The target is a cupin domain-containing protein from Methylocella sp., possibly a single domain of it: MIRAAAFVTLCALCTSPALAVEMVRLPDGAAAKYAPAPASLPKGTLLATIQGDPSKPGPFALRIKFPPHTVVAPHTHSADETLTIFSGVLRHEMGEKLDMAAGEKVGAGGFVYLPANMPHSVWTEDEPVELQVTGTGPFGLNYVNPADDPSKTH

The starting binder is a nanobody (VHH): QVQLQESGGGLVQPGGSLRLSCAASGRTSNNYRAGWFRQAPGKGREFVASISADGDDTDYTDSVKGRFTISRDNAKNTMYLQMNNLKPEDTATYYCARAGLGEVLKTEEEADHWGQGTQVTVSS

Predicted starting complex, target first:
């Protein structure tokens, strides 16, 4: 006869049931719960955590809404980043310097894969942008020039 | 915008206990990793403990493991630090902090908001 107490104490086994328990369903994207993004992103940015937690090891998915005329200065992440554009046109440039006359235009359905520690910048023009970021955390956000960190300029 | 306010500090004898609270006000403060740092006179701020947004991942500096417990109540937008078996070496100003996007919150540079601090004094 299997003891119920032994079954109840399954947490002591240190298995990965959290991966099986972390299934997330969002059949209607309009139900995503956006809130103001952390201050390390520009003021007015909204963020929704769809899956996981970018501050932890493990997979995560975030959605971001950038207002028009928003610039995320050159920065790196501690993890690989995959961007998918849902609406609007995101400007994107590789490198440690921002040249807003250069950079590519990434429109709806567009895709960018960025390896960890590779610097890039993004910005919006006259229209807002909604996109999704996926990766495996911890994600991190490290500005090439620390003075560009919006959380340090309030 | 978010504002953080610590409370619960005070004077306690060695071996005693205190519970610090960090109340967040403003919009949407409970979906971020948060933590505690402390600063003794003449020293820099040092990491004490952190906790993930949903409360299931915690980390501690070695000198407090087994004595301090970080927790949070997201319905109340409040984070706690239960400090047991306090030692004179724990005397410091304790600050709550909130992490920047995707940060693990082990250094003060990884925080994007700070509280004003609460004094903890452990004296024999």
């Amino acid at each position: 006869m299997i003891r119920a107490a032994a079954f109840v104490t399954l947490c002591a086994l240190c298995t990965s049931p959290a991966l099986a328990v972390e299934m997330v369903r969002l059949p209607d994207g309009a139900a995503a719960k956006y809130a103001p993004a952390p201050a390390s992103l520009p003021k007015g940015t909204l963020l929704a955590t769809i899956q996981g937690d970018p501050s932890k090891p493990g997979p995560f998915a975030l959605r971001i809404k950038f207002p028009p005329h928003t610039v995320v200065a050159p920065h790196t992440h501690s993890a690989d980043e995959t961007l998918t554009i849902f609406s609007g046109v995101l400007r994107h440039e590789m490198g440690e310097k921002l040249d807003m006359a250069a950079g590519e235009k990434v429109g709806a359905g567009g895709f960018v894969y960025l390896p960890a520690n590779m610097p890039h910048s993004v910005w919006t023009e006259d229209e807002p942008v909604e996109l999704q970021v996926t990766g495996t955390g911890p994600f991190g956000l490290n500005y090439v020039n620390p003075a560009d960190d919006p959380s340090k300029t309030h | 915008q978010v504002q953080l306010q610590e409370s619960g500090g005070g004077l306690v004898q060695p071996g005693g206990s205190l519970r610090l609270s960090c109340a967040a006000s403003g919009r949407t403060s409970n979906n971020y990793r948060a933590g505690w740092f402390r600063q003794a006179p003449g020293k820099g701020r040092e990491f004490v403990a952190s906790i993930s947004a949903d409360g299931d991942d915690t980390d501690y500096t070695d000198s407090v493991k087994g004595r301090f417990t970080i927790s949070r109540d997201n319905a109340k937008n409040t984070m706690y630090l239960q400090m047991n078996n306090l030692k004179p070496e724990d005397t410091a100003t304790y600050y709550c902090a909130r992490a920047g996007l995707g940060e693990v919150l082990k250094t003060e540079e990884e925080a994007d908001h700070w509280g004003q601090g609460t004094q903890v004094t452990v004296s024999s």

The site consists mostly of target loops. The binder's CDR1 lies against target Ala35, Pro36 and Ser55, while its acidic CDR2 meets target Lys56. CDR3 reaches the target's Pro38–Leu41 and Pro138–Leu141 stretches, as well as Lys152. Numbering runs sequentially along each chain and follows no antibody scheme.

All structures and binding changes here are computed predictions, not experimental observations. Each variant is made from, and compared with, the best design so far, called the template. Replacements are always in the binder.

## Variant 1: Thr28Val and Val104Leu

Thr28 in CDR1 rests against target Ala35 and Pro36, and Val104 in CDR3 against target Pro138. With valine and leucine in their places, the modelled interface deteriorates sharply. No reliable binding arrangement emerges. The lost hydroxyl or the longer side chain could be responsible, but the pairing cannot separate them.

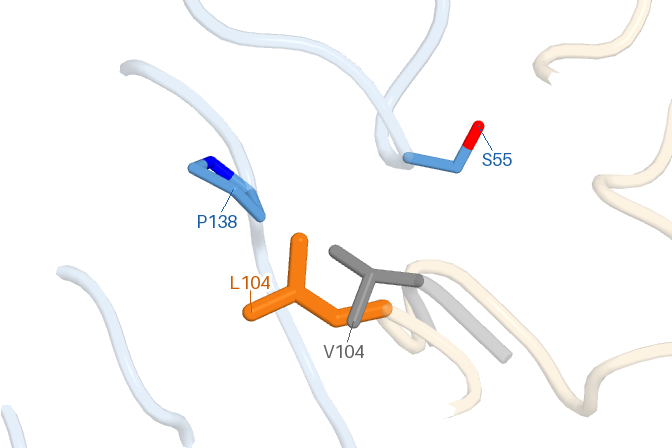
Val104Leu beside target Ser55 and Pro138, with the old side chain gray, the new one orange and target residues blue. Throughout, dashed lines are the polar contacts of just the one model drawn; the description keeps to bonds found in a majority of the models.

## Variant 2: Tyr32Val and Glu109Trp

Tyr32 has no steady contact with the target, and Glu109 only grazes target Lys152. The variant is predicted to bind far more weakly and cannot be placed with confidence. Such sparse original contacts do not explain the loss.

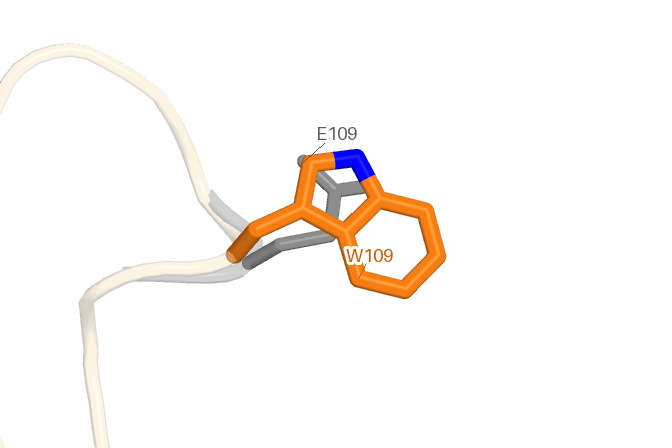
Glu109Trp laid onto the template's pose, with no target residue near enough to draw.

## Variant 3: Thr28Ser and Gly102Ala

Thr28, against target Ala35 and Pro36, loses a methyl group. Gly102, whose backbone hydrogen-bonds to that of target Gly140, gains one. Predicted binding falls steeply, leaving no dependable complex to inspect. Glycine lets backbones approach closely, so even alanine may crowd this spot, although Thr28Ser could also contribute.

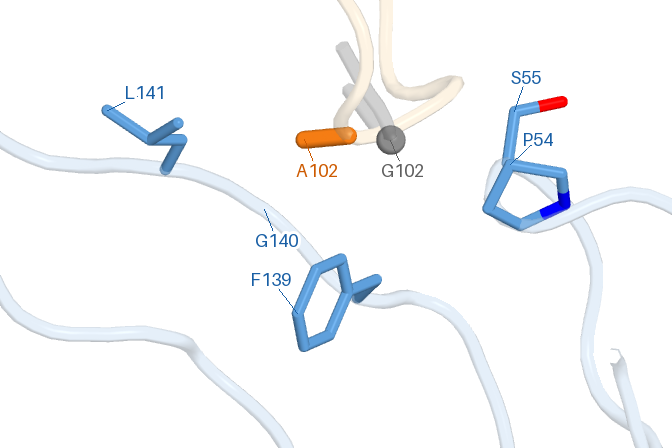
Gly102Ala laid onto the template's pose, among target Pro54, Ser55 and Phe139–Leu141.

## Variant 4: Ser52Gln and Asp56Asn

Both CDR2 residues meet target Lys56: Ser52 lies against it and Asp56 forms a salt bridge. The modelled interface becomes much worse, and the binder's position is uncertain. Asparagine resembles aspartate in shape but lacks its charge, so losing the salt bridge is a plausible cause, as is glutamine's extra length.

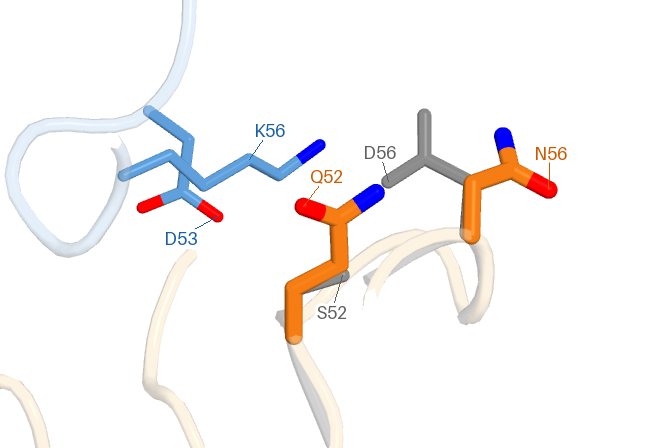
Ser52Gln and Asp56Asn overlaid on the template's pose, near target Asp53 and Lys56.

## Variant 5: Asn31Met and Ser52Arg

Asn31 brushes target Ala35, while Ser52 sits against target Lys56. Much weaker binding is predicted for this pair, with no trustworthy placement. Arginine would bring bulk and positive charge next to the lysine, which may be unfavorable. Methionine's share is unknown.

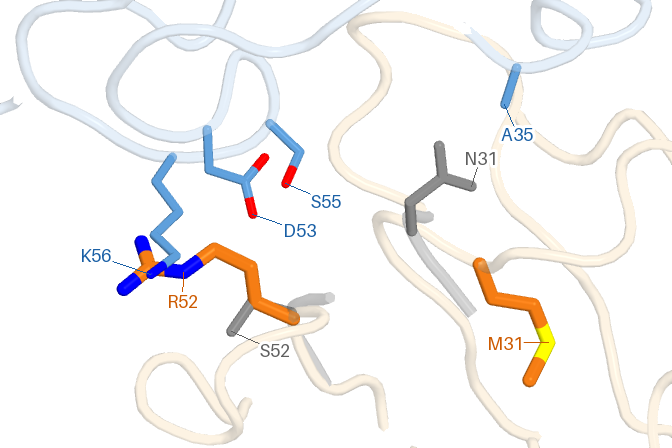
Ser52Arg and Asn31Met overlaid on the template's pose, with target Ala35, Asp53, Ser55 and Lys56.

## Variant 6: Arg33Tyr and Asp112Thr

Arg33 hydrogen-bonds to target Ser55, and Asp112 to the backbone of target Ala39, each also resting on its partner. The modelled interface deteriorates badly. No clear complex forms in the prediction, perhaps because tyrosine and threonine, though capable of hydrogen bonding, lack the geometry and charge of the originals.

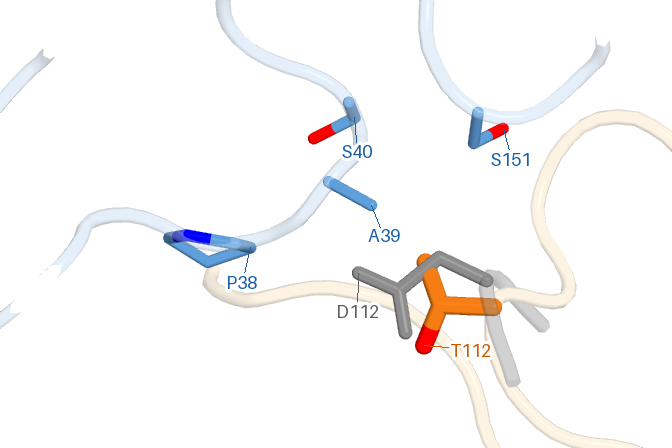
Asp112Thr beside target Pro38, Ala39, Ser40 and Ser151.

## Variant 7: Gly102Leu and Glu103Leu

Gly102 pairs with the backbone of target Gly140. Glu103 lies over the same residue and hydrogen-bonds to the backbone of target Leu141. The double leucine variant is predicted to bind much more weakly, and its contacts are unresolved. As in variant 3, a side chain at 102 may obstruct backbone pairing, though again it is not the only change.

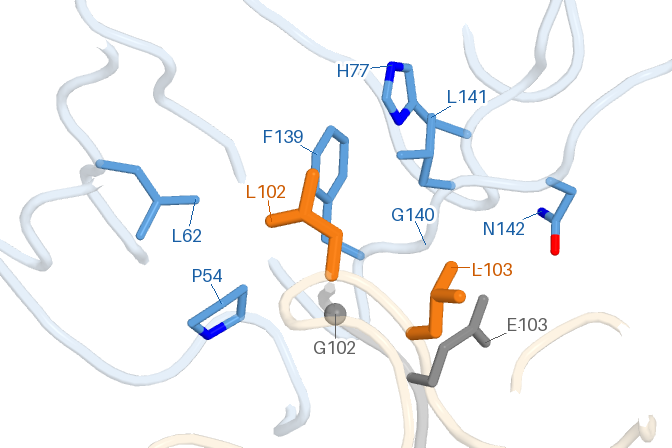
Gly102Leu and Glu103Leu with target Pro54, Leu62, His77 and Phe139–Asn142.

## Variant 8: Leu101Trp and Gly102Ile

Leu101 nestles among target Pro38, Leu41 and Phe139 and makes a backbone hydrogen bond to target Ser40. Its neighbor Gly102 bonds to target Gly140. Enlarging both causes a large deterioration in the modelled interface, with no convincing fit. The patch is hydrophobic, but probably lacks room for an indole ring and a branched neighbor together.

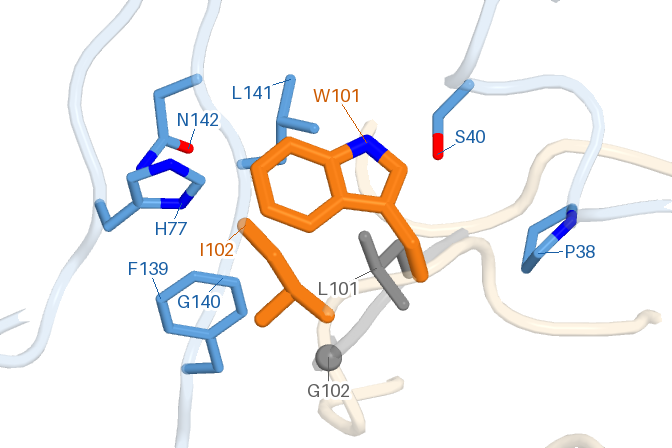
Leu101Trp and Gly102Ile laid onto the template's pose, with target Pro38, Ser40, His77 and Phe139–Asn142.

## Variant 9: Tyr32Met and Glu103His

Tyr32 has no lasting partner on the target, whereas Glu103 touches target Gly140 and bonds to the backbone of target Leu141. The modelled interface improves, and this variant becomes the template.

Met32 now rests on target Pro38, His103 keeps the glutamate's contacts, and binder Leu101 gains a backbone-to-backbone hydrogen bond with target Leu141. Position 103 apparently needs no negative charge. Added hydrophobic contact and a better seated CDR3 are both plausible reasons, and neither replacement can take sole credit.

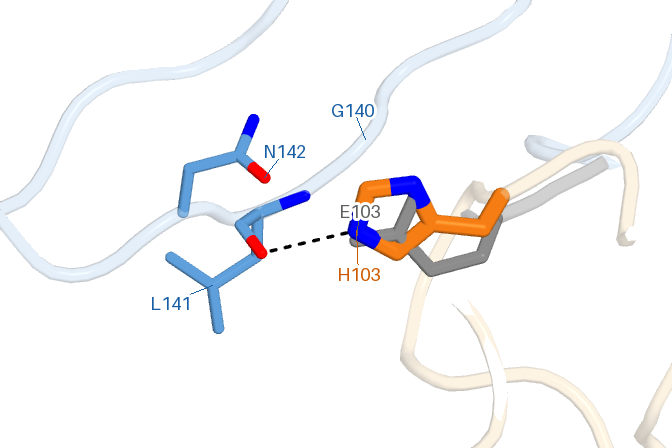
Glu103His beside target Gly140, Leu141 and Asn142.

## Variant 10: Val104Ser and Glu108Pro

Val104 leans on target Pro138, and Glu108 makes no consistent target contact. Predicted binding is essentially unchanged, so the template stays.

Ser104 gives up the proline contact and only skims target Ser55, while Pro108 finds no steady partner. Valine's contact thus seems dispensable. If position 104 contributes to the loss in variant 1, added bulk is the likelier reason.

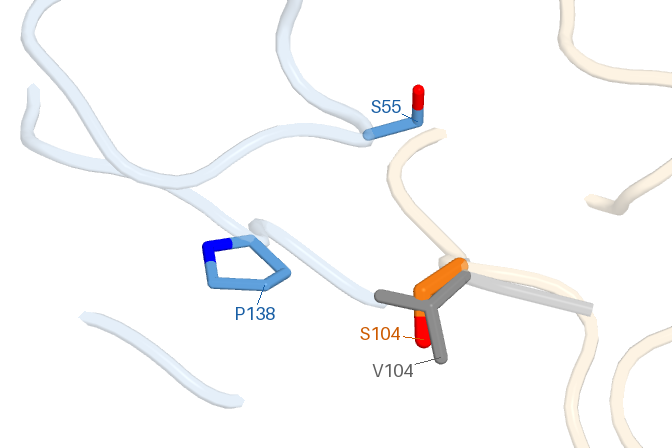
Val104Ser with target Ser55 and Pro138.

## Variant 11: Ala34Met and Arg98Asp

Neither Ala34 in CDR1 nor Arg98 at the base of CDR3 is in steady contact with the target. The variant is predicted to bind more tightly, and both replacements join Met32 and His103 in the template.

The new residues make no steady target contact either, but others shift. Binder Ser29 and Asn31 gain hydrogen bonds to the backbone of target Pro36, and binder Asp112 settles against target Ser40. Meanwhile, binder Met32 largely withdraws from target Pro38. One or both replacements may therefore act indirectly, by adjusting how the loops sit.

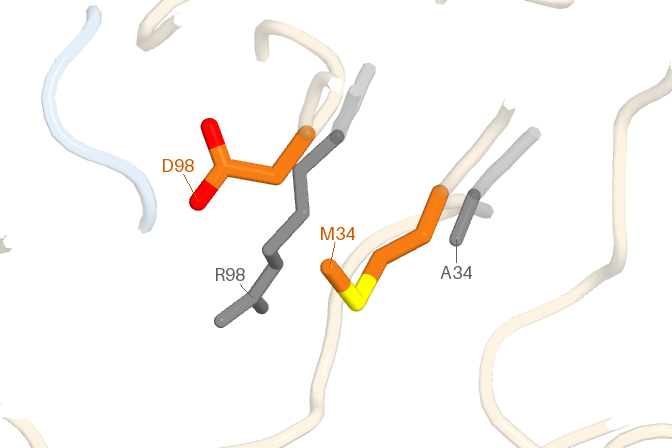
Ala34Met and Arg98Asp, with no target residue close enough to show.

## Variant 12: Met32Phe and Glu109Trp

Met32 now only brushes target Pro38, as Glu109 does target Lys152. With aromatic rings at both positions, the modelled interface deteriorates severely and no orientation is well supported. The contacts offer little explanation. Glu109Trp is shared with variant 2, but position 32 changes both times too.

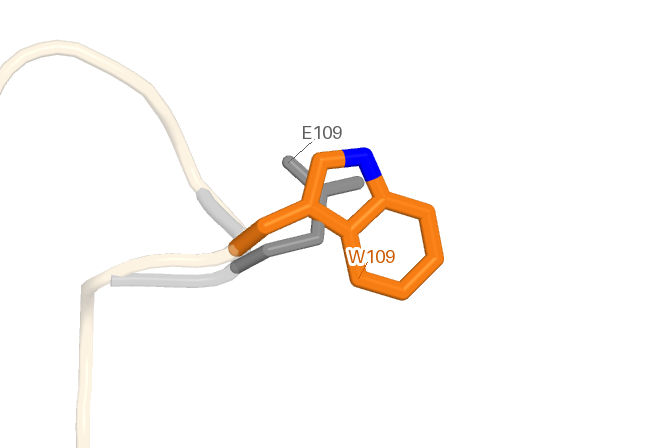
Glu109Trp overlaid on the template's pose, with no target residue within drawing distance.

## Variant 13: Ser52Asp and Asp56Leu

Ser52 lightly touches target Asp53 and Lys56, and Asp56 holds the salt bridge to that lysine. Predicted binding is far weaker, and new contacts cannot be assigned. Leucine cannot form the bridge, and an aspartate at 52 does not appear to compensate, possibly because target Asp53 repels it.

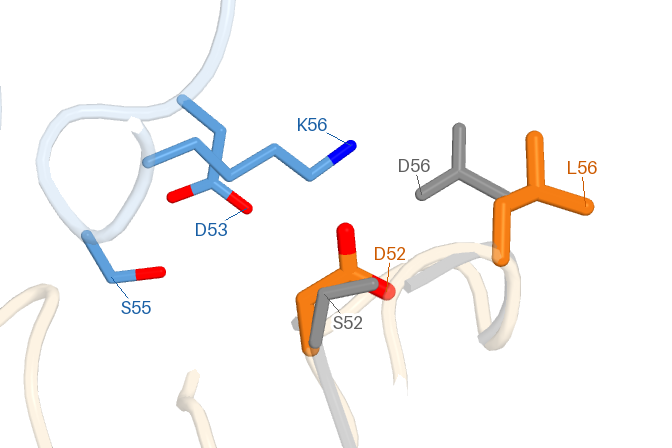
Ser52Asp and Asp56Leu laid onto the template's pose, near target Asp53, Ser55 and Lys56.

## Variant 14: Val104Leu and Asp112Glu

Val104 contacts target Pro138. Asp112 fits against target Ala39, Ser40 and Ser151, hydrogen-bonding to the Ala39 and Ser40 backbones and to Ser151, close to the like charge of target Asp149. Lengthening each side chain by one carbon greatly worsens the modelled interface, leaving no credible arrangement. Glutamate may overshoot the aspartate's partners, but Val104Leu, also present in variant 1, remains a suspect.

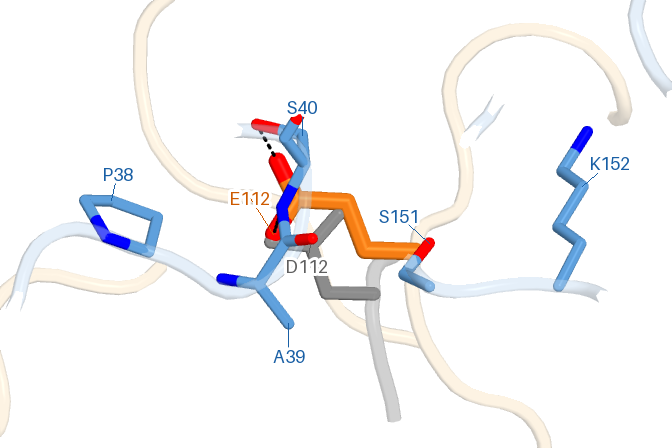
Asp112Glu among target Pro38–Ser40, Ser151 and Lys152.

## Variant 15: Asn31Ser and Asp112Glu

Asn31 hydrogen-bonds to the backbone of target Pro36, while Asp112 links target Ala39, Ser40 and Ser151. This variant is predicted to bind far more weakly, without a settled position on the target. A second loss involving Asp112Glu suggests that charge alone is insufficient there, although the shorter Ser31 might also miss its partner.

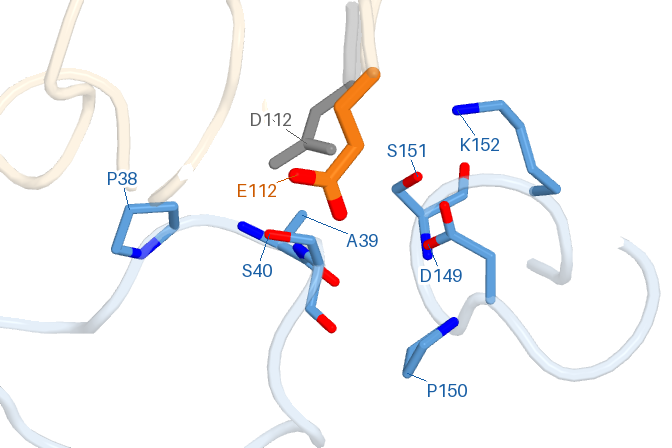
Asp112Glu overlaid on the template's pose, with target Pro38–Ser40 and Asp149–Lys152.

## Variant 16: Ser29Asp and Asn31Arg

Ser29 and Asn31 both hydrogen-bond to the backbone of target Pro36, and Ser29 also presses against that residue. The modelled interface deteriorates, though less drastically than in the preceding variant.

Asp29 merely grazes target Ala35, and Arg31 has no stable contact. Binder Asn30 instead bonds to the backbones of target Ala35, Pro36 and Leu47. CDR1 seems able to rearrange around the charged replacements, but its new bonds apparently do not repay the cost.

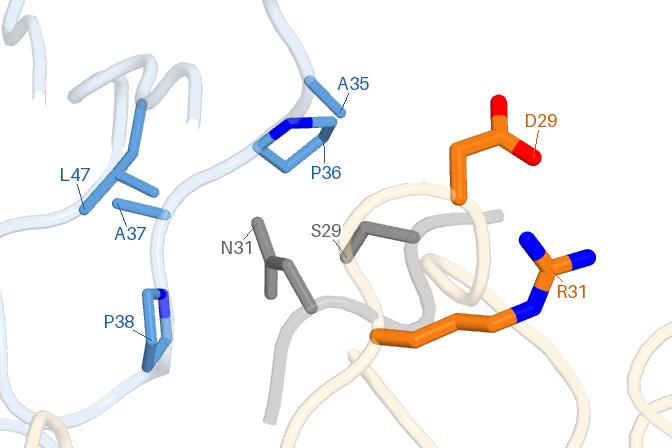
Ser29Asp and Asn31Arg with target Ala35–Pro38 and Leu47.

## Variant 17: Ser52Gln and Leu101Val

Ser52 sits at the edge of target Asp53 and Lys56. Leu101 lies against target Leu41 and Leu141, and its backbone bonds to target Ser40 and Leu141. A large drop in binding is predicted, with no reliable complex. Valine may be too short to reach the target's leucines, but Ser52Gln also accompanies the loss in variant 4.

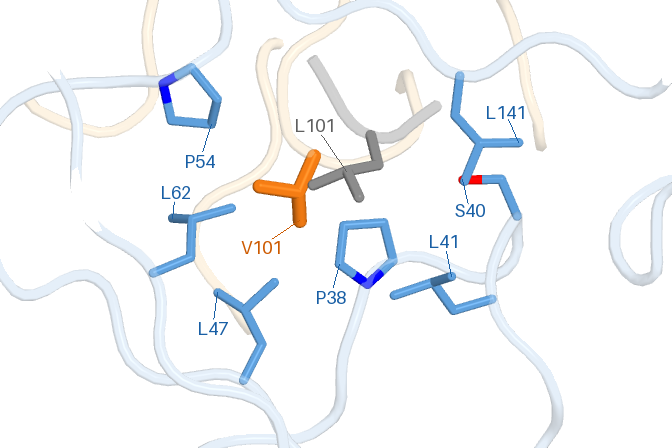
Leu101Val laid onto the template's pose, among target residues including Pro38, Ser40, Leu41 and Leu141.

## The best design and what the target favors

The best design is variant 11, carrying Tyr32Met, Ala34Met, Arg98Asp and Glu103His: QVQLQESGGGLVQPGGSLRLSCAASGRTSNNMRMGWFRQAPGKGREFVASISADGDDTDYTDSVKGRFTISRDNAKNTMYLQMNNLKPEDTATYYCADAGLGHVLKTEEEADHWGQGTQVTVSS

Its interface is modelled with confidence, and it is predicted to bind much more tightly than the starting nanobody.

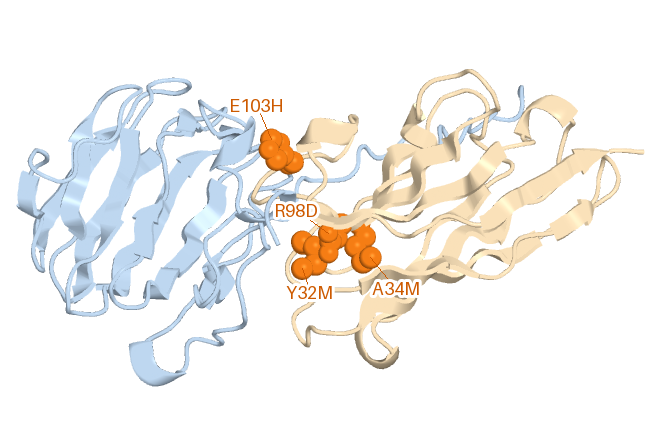
The whole final complex, with the target pale blue, the binder pale orange and side chains that differ from the start as orange spheres.

The predictions favor a binder that hydrogen-bonds to the target's exposed backbone using closely fitting residues. Because all replacements come in pairs, preferences at single positions remain inferences.

In CDR3, they favor a medium-sized hydrophobic leucine at 101 against target Leu41 and Leu141, and glycine at 102 to pair with the backbone of target Phe139 and Gly140. Histidine suits 103, and either valine or serine is tolerated at 104. Farther along, the backbone of binder Ala111 holds target Lys152, and a short aspartate at 112 joins target Ala39, Ser40 and Ser151.

In CDR2, the preference is for a small serine at 52 and a negative charge at 56 facing target Lys56, which binder Asp57 also touches. In CDR1, compact, neutral polar residues at 29 and 31 suit the backbone of target Pro36, while arginine at 33 reaches target Ser55. Met32 is worth keeping alongside His103, as is the Met34 and Asp98 pair, which appears to help from outside the contact surface.

The predictions argue against adding a side chain at 102, resizing 101, enlarging 52, neutralizing 56 or lengthening 112. Leucine at 104, tryptophan at 109 and the charged pair at 29 and 31 also warrant caution. At this site, even replacements that look conservative can carry a large predicted cost.